# A nanobody against the helical face of a pimeloyl-ACP methyl ester carboxylesterase

A tyrosine on a helix of the target meets all three binding loops of the starting nanobody, with acidic and nonpolar residues around it. The target is pimeloyl-ACP methyl ester carboxylesterase from Actinomycetota.

Target sequence: MTQGAYAAVNGIDLYYEIHGAEHPGPPLIMLHGGAYTFHLSFGAVLGSLSAERKVIGVELQGHGHTADSDRPFTIRQCAEDVITLLDQLNIDQADFFGFSLGGLTATEVAVRAPERVRRLVLAASHFGRTRSVAYYSEITDVQLDSPRMPTEEQGAAMIRAYTEVAPNPDGFYEFVPKAQSEVHDFEGWSNEQLARLTMPILIIIGDTDFVRLEHAVDMKQSVPNAQLAILPGTTHLEVIRPDLVLPMVSAFLAQ

Starting nanobody (VHH): QVQLVESGGALVQPGGSLRLSCAASGFTSINSITRWYRQAPGKEREWVAGIDGVTGLTSYEDSVEGRFTISRDDARNTVYLQMNSLKPEDTAVYYCTKEQLDFGTWEVTQYWGQGTQVTVSS

Backbone model:
């Protein structure tokens, strides 16, 4: 069964789940999007992936079961927490699958500790504000009714999922601006840092994402060993769609 | 135009009861939480109670739990604070707030009513 556990890392109790523990080889670390829980991000693909390999789902500071704290919420800190978790679990190297915020976190792990990352899947993520090609769509700066942005029902699903498991169930409204500000304002990495990411990277983005397609092309060209998949008719929050993502990710990670 | 209007504040004797109302208009999203705050003379504003617009989950500050009940009437777009067993320490201006999440910008906007005076004295 899916029994979660907590690891004391860097002053917080970080929630994680292990699925498919019987499978040998490097685990797949799965990192959720902003305002999401692990299951809300990856529930549709978890069963298929964990049937073939060990999966470790992590809930970052202030998300899901992991309480927020007075510690600043930053991508750097999230990556340090994940690295500390790998140390505590005696995991020398892992594959990573990061969605949005989780993609920023996984990339930061790869920048800080490249030897810990075998293969990296980035879904609906970005390389920050230092890129000359802007990462966000002009529509994301305009209005709630944009077809690129979450619907009212998707927003309610985030609040519901948070409230079901969070240590402070009504804390969503205090926490989400902190996470969104960090993701939105994230500066990214220098060209030199990105050039050192020699591990294979699969970049996945929907063609209707509020992250610009031009930026995803720039991401591919900024690292030495990347593939890019652009999913038709797919928004930011829909990117983890099993029909397209499972075959791609499984083939990519089997190499 | 977004508007929150509180009503129901009055002078009441210790042990008495009051019901405050917060009527909301112009709000376009259910993704919000409504809260009551209070401010006594010479003191900082403090949180009292809250109710989530999506889940209906309620929460209370320790000193009022068991005495105050927050509830909502979605048909009237109104949130209530039923205050029982009132004490002189409950004397304050009570403010209704609504914190609304905008998924276009991922910002939370906090809206305030004008406040309603509650006085508990003999």

Every structure and outcome here reflects how a prediction model sees the interface, and none comes from an experiment. Each step makes substitutions in the running best nanobody and is compared with it. Numbering is sequential along each chain and follows no antibody scheme.

## CDR2 beside the target's I159 and R160

Step 1 is V54→Y, replacing a valine that rests against the target's A156, I159 and R160. By the model, the variant is far less likely to bind, and the start remains the running best. The nanobody cannot be placed reliably, so there are no new contacts to read. A plausible reason is that a tyrosine ring does not fit where valine meets the helix.

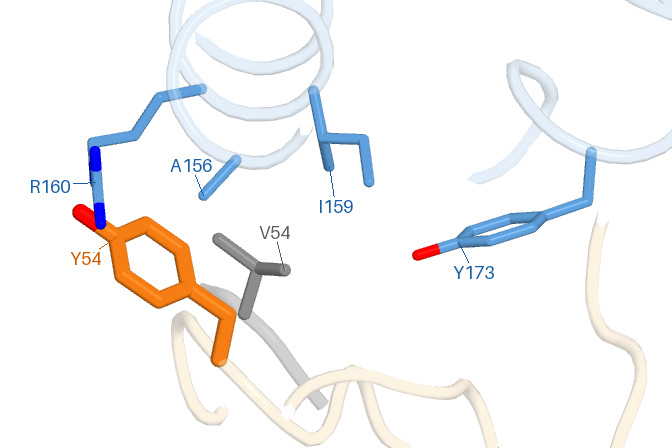
V54→Y laid onto the earlier pose, with the old side chain gray, the new one orange and the target's A156, I159, R160 and Y173 blue. Dashes in these pictures mark polar contacts in a single prediction; the text counts only contacts that most of the models share.

## The loops around the target's E152, M158 and P169

Step 2 combines N31→M/W106→S. In CDR1, N31 hydrogen-bonds to the target's E152 side chain and the backbone of E152 and A156, and touches G155 and I159. In CDR3, W106 lies across the target's A35, P150, M158, V176 and Q180. The pair is expected to hurt and is dropped. M31 touches the target's E152, G155 and I159 without hydrogen bonds, while S106 reaches only its Q180. The cost could come from either substitution or both.

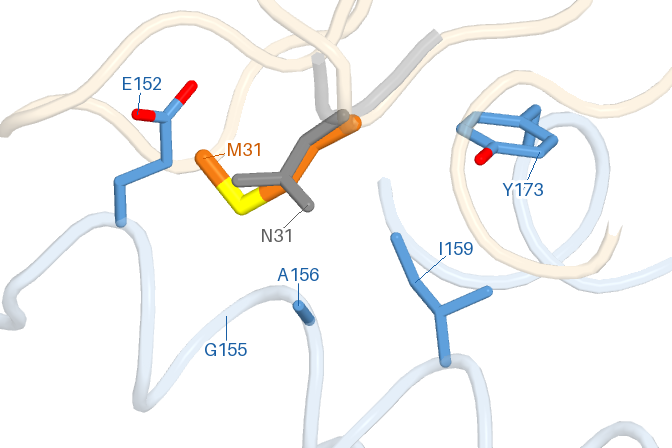
N31→M beside the target's E152, G155, A156, I159 and Y173.

Step 3, W106→T, changes only the tryptophan on that largely nonpolar patch. The predicted chance of binding is about the same, and W106 stays. Threonine just grazes the target's M149 and Q180, and the nanobody's D52 stops packing against the target's Y173. The contacts do not explain why so much lost packing costs so little.

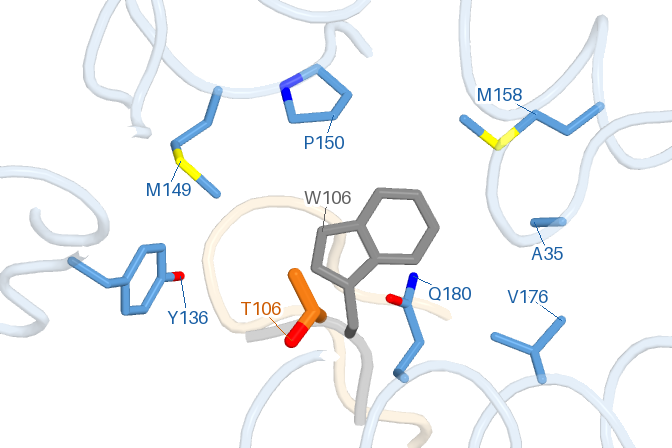
W106→T with the target's A35, M149, P150, M158, V176 and Q180.

In step 4, S29→G removes a CDR1 hydroxyl that hydrogen-bonds to the target's E152. This is expected neither to help nor to hurt, so serine is retained. Glycine hardly reaches that glutamate, which suggests the bond is worth little, perhaps because water can replace it.

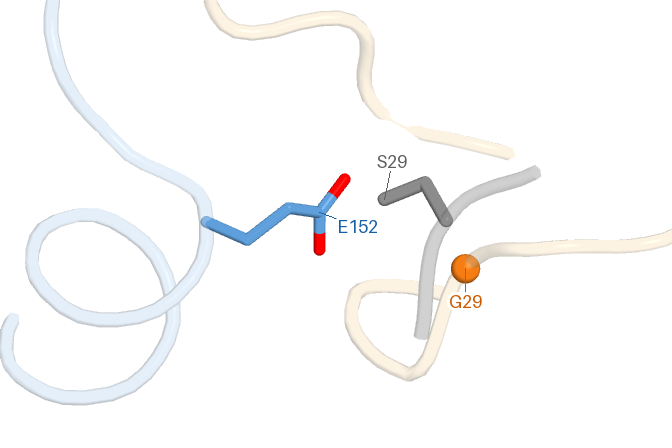
S29→G next to the target's E152.

Step 5, L57→V, shortens a CDR2 side chain that leans on the target's P169. The model finds binding about as likely as before, and L57 stays. Valine meets the target's T163 instead, and the nanobody's R35 gains a hydrogen bond to the backbone of the target's D170. The old and new contacts appear to be an even trade.

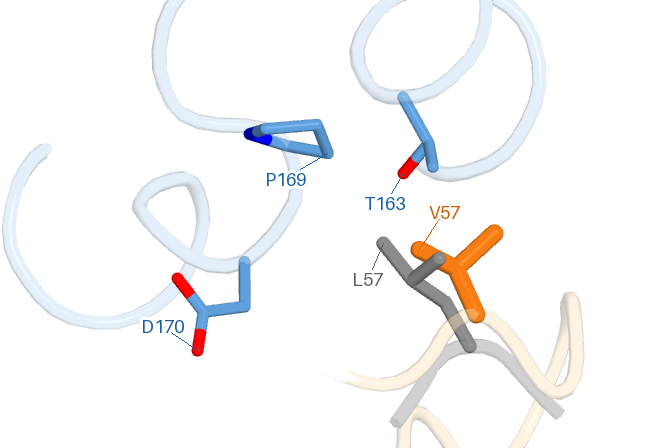
L57→V among the target's T163, P169 and D170.

Step 6 is N31→I, replacing the amide that hydrogen-bonds to the target's E152 and A156. The predicted outlook is essentially unchanged, and the substitution is not carried forward. Isoleucine sits against the target's E152, A156 and I159, so nonpolar packing may make up for the missing hydrogen bonds.

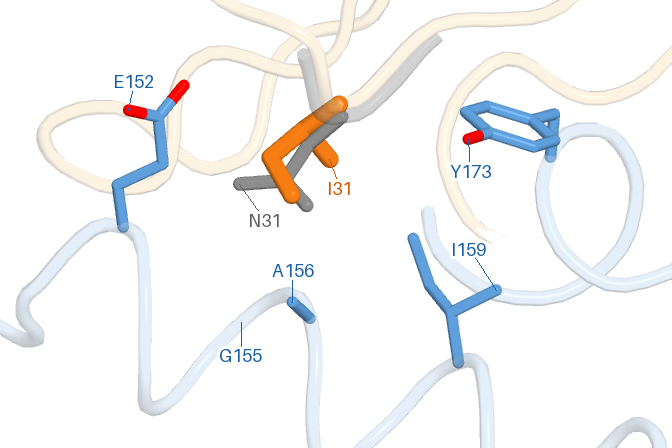
N31→I with the target's E152, G155, A156, I159 and Y173.

Step 7 makes F103→L in CDR3, where the ring touches the target's P150, G155 and M158. This variant is more likely to bind, by the model, and becomes the running best. Leucine keeps the target's P150 and G155 and gives up M158. No added contact explains the gain, though a smaller side chain may settle more easily against the helix.

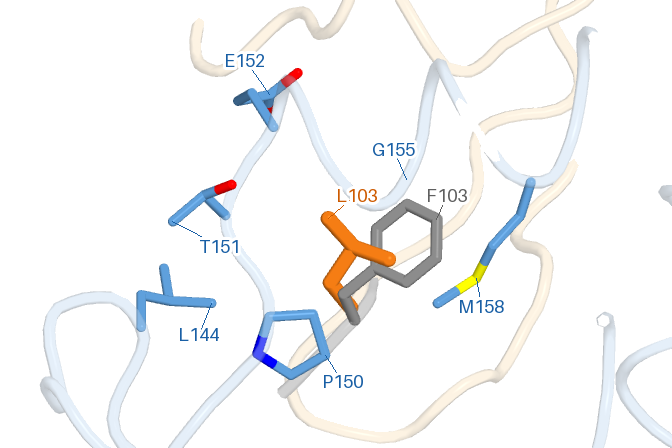
F103→L near the target's P150, T151, G155 and M158.

Step 8 pairs S32→T/L57→Y. The backbone of S32 hydrogen-bonds to the target's Y173, and L57 now only brushes the target's T163. Together they make little predicted difference, and neither is kept. T32 preserves the backbone bond, while Y57 spreads over the target's T163, P169 and D170. The nanobody also gains a bond from its I30 backbone to the target's E152, and contact from its T55 to the target's R160. Extra contact alone is evidently not enough to improve the prediction.

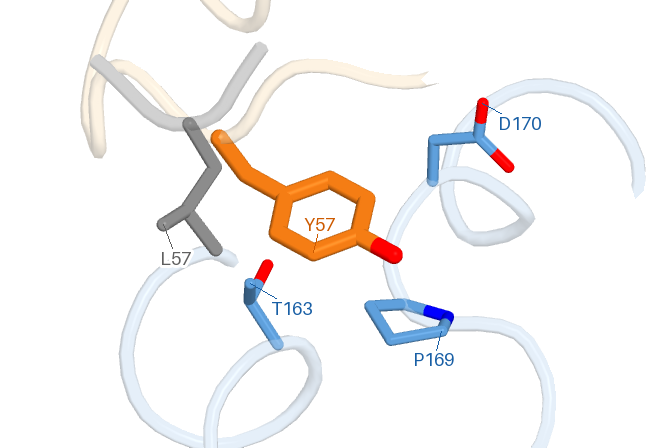
L57→Y beside the target's T163, P169 and D170.

Step 9, N31→H, puts a ring in place of the amide bonded to the target's E152 and A156. It is expected to hurt, so N31 stays. Histidine keeps the bonds to the target's backbone, but both it and the nanobody's S29 lose their bonds to the target's E152 side chain. Since isoleucine does without hydrogen bonds here at no clear cost, an awkward fit of the ring may be the better explanation.

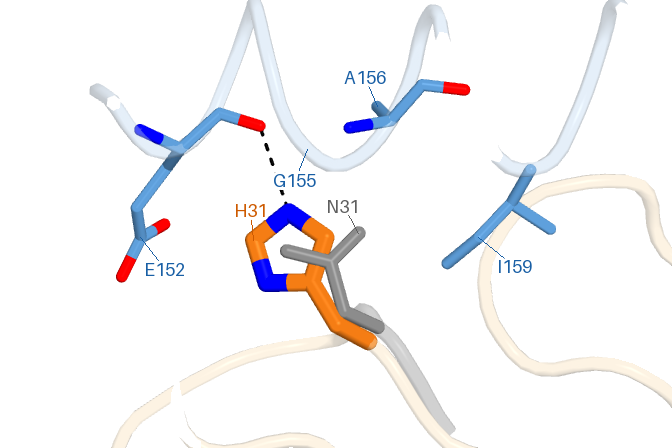
N31→H against the target's E152, G155, A156 and I159.

## Around the target's Y173 and E174

Step 10 is E99→N, at a CDR3 glutamate that makes only glancing contact with the target's Y173. The substitution is expected to help and joins L103 in the running best. Asparagine lies against that tyrosine and hydrogen-bonds to the target's E174, while the nanobody's T55 gains contact with the target's R160. The likely benefit is that a negative charge near an acidic patch gives way to a neutral hydrogen-bond donor.

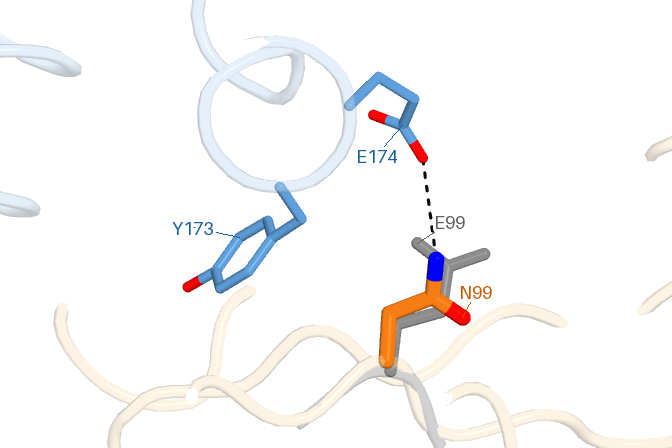
E99→N with the target's Y173 and E174.

Step 11 combines R35→K/V54→Y. R35 now forms a salt bridge with the target's E174 and bonds to the backbone of its D170, while V54 still sits against the target's A156, I159 and R160. Binding becomes far less likely, by the model, and both are discarded. No dependable pose emerges. V54→Y alone has a similar effect in step 1, so it is probably sufficient here, and the lysine cannot be judged.

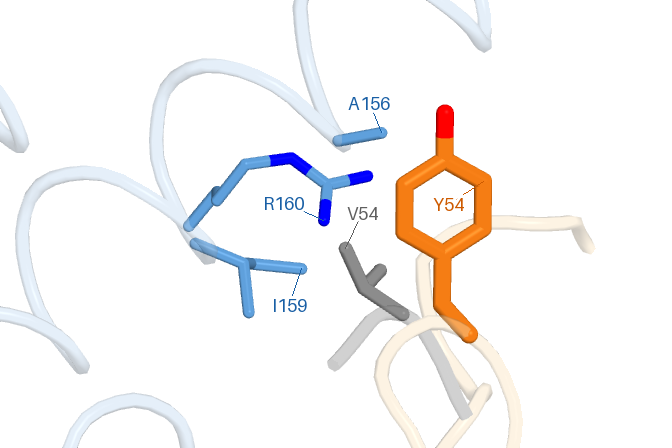
V54→Y laid onto the earlier pose, with the target's A156, I159 and R160.

## CDR1 along the target's E152 helix

Step 12, I30→V, trims a residue that only skims the target's E152 and A156. The model sees no real change in the likelihood of binding, and I30 stays. Valine has just a faint contact with the target's E152, consistent with a side chain that contributes little.

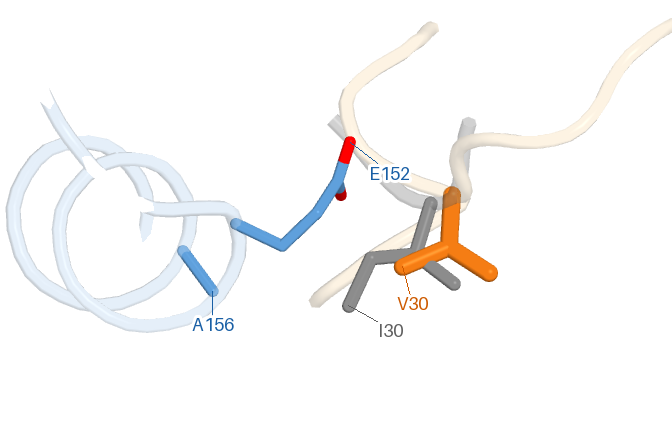
I30→V near the target's E152 and A156.

Step 13 makes I30→R/N31→L. Beside the loosely engaged I30, N31 at this point bonds to the backbone of the target's E152 and A156 and touches G155 and I159. The pair makes binding more likely, by the model, and both enter the running best. L31 fits along the target's E152, G155, A156 and I159. R30 bonds through its backbone to the target's E152, although its charge lies close to the target's positive R160. Leucine may suit the shallow surface that glycine and alanine leave on the helix, but neither substitution is tested alone.

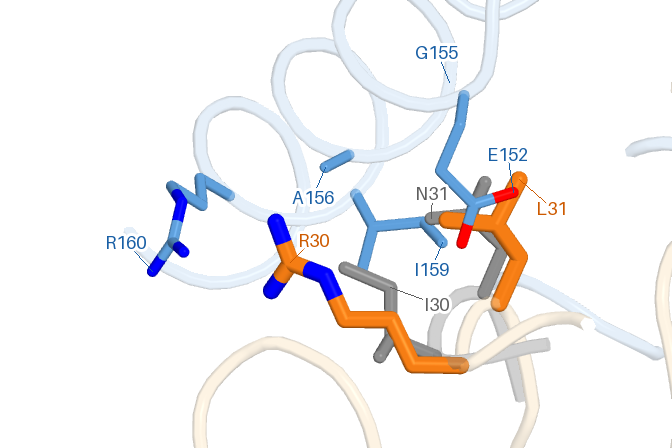
I30→R/N31→L along the target's E152, G155, A156, I159 and R160.

Step 14, L31→W/L101→F, enlarges both that helix-facing leucine and a CDR3 leucine in slight contact with the target's F172. This is expected to hurt badly, and both leucines stay. F101 reaches the target's F172, Y173 and V176, but W31 retains only its E152 and I159. The nanobody's S29 and R30 lose their bonds to the target's E152, and W106 loses contact with the target's P150. Tryptophan may be pushing CDR1 off the helix, though the phenylalanine could share the blame.

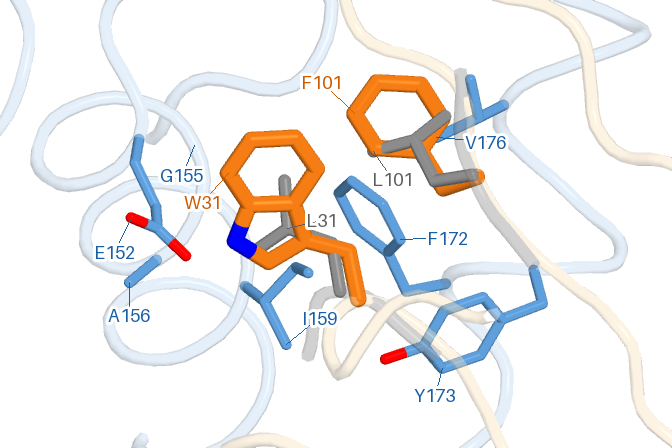
L31→W/L101→F with the target's E152, G155, A156, I159, F172, Y173 and V176.

## CDR2 between the target's R160 and Y173

Step 15 is D52→I/V54→D. D52 touches and hydrogen-bonds to the target's Y173, and V54 lies against the target's A156, I159 and R160. By the model, the variant is much less likely to bind, and it is set aside. I52 contacts the target's D170 instead of Y173. D54 keeps the target's A156 and forms a salt bridge with R160, but loses I159. The nanobody's T55 and L57 also come away from the target's T163. The salt bridge apparently cannot repay the lost bond and packing, although the two substitutions cannot be separated.

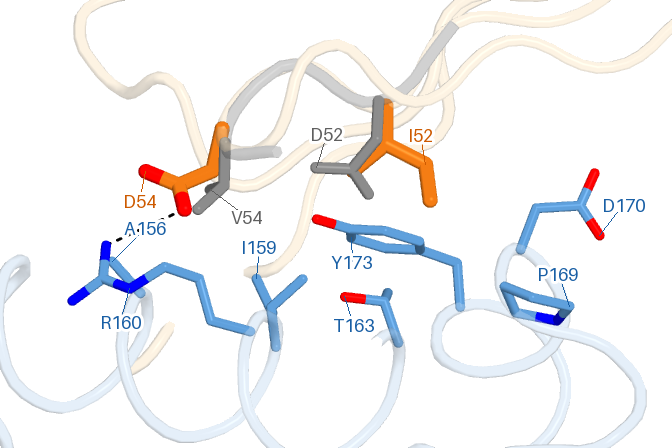
D52→I/V54→D among the target's A156, I159, R160, T163, D170 and Y173.

Step 16 makes S32→Y/D52→K, at residues that both hydrogen-bond to the target's Y173, S32 through its backbone. The pair is expected to hurt greatly, leaving the running best unchanged. Y32 keeps the backbone bond. K52 leaves the target's Y173 to touch T163 and form a salt bridge with D170, while the nanobody's L57 loses the target's T163 and P169. As in step 15, losing the aspartate's bond to the tyrosine may matter, but the bulk of Y32 could also contribute.

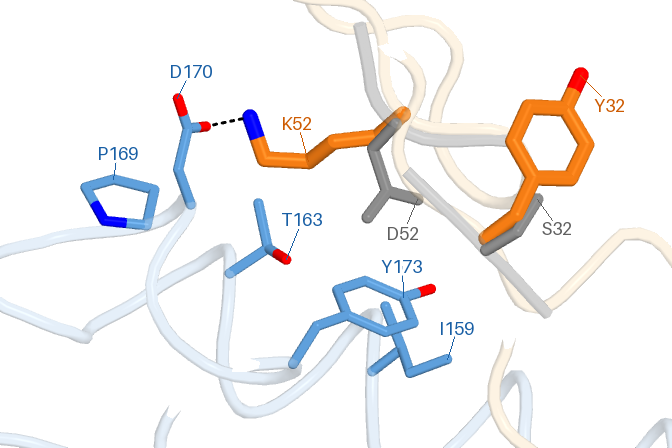
S32→Y/D52→K with the target's I159, T163, P169, D170 and Y173.

## The whole interface

The best design overall comes from step 13 and carries I30→R/N31→L/E99→N/F103→L. By the model, it is far more likely to bind than the start, and its interface is predicted with confidence.

Final nanobody: QVQLVESGGALVQPGGSLRLSCAASGFTSRLSITRWYRQAPGKEREWVAGIDGVTGLTSYEDSVEGRFTISRDDARNTVYLQMNSLKPEDTAVYYCTKNQLDLGTWEVTQYWGQGTQVTVSS

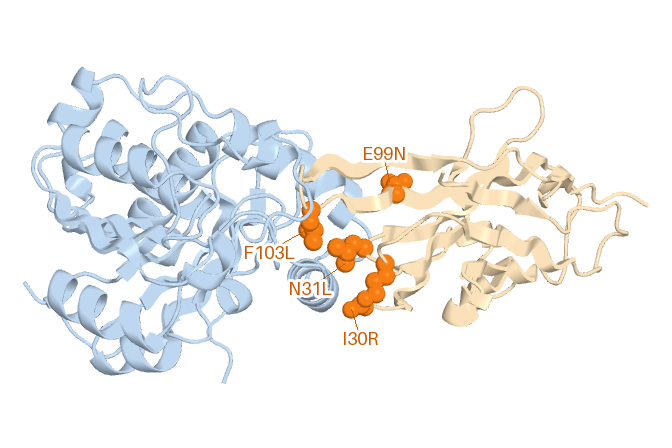
The final complex, with the target pale blue, the nanobody pale orange and the side chains that differ from the start as orange spheres.

The predictions favor a nanobody that surrounds the target's Y173, here with S32, I33, D52, N99 and V108, and offers hydrogen-bond donors to the target's D170 and E174, here R35, S59 and N99. The clearest individual preferences are neutral asparagine over glutamate at nanobody position 99 and leucine over phenylalanine at 103. Along the helix bearing the target's A156 and I159, they favor modest aliphatic side chains: valine at nanobody position 54, and leucine at 31 in company with R30. Nanobody positions 29, 57 and 106 look more forgiving.

The predictions argue against tyrosine at nanobody position 54, and against histidine and probably tryptophan at 31. They also favor keeping the nanobody's D52, although it is only ever replaced alongside another residue. Both variants that lose it gain a salt bridge and are still far less likely to bind, by the model, so a new charge pair seems a poor trade for a close fit around the target's Y173 and I159.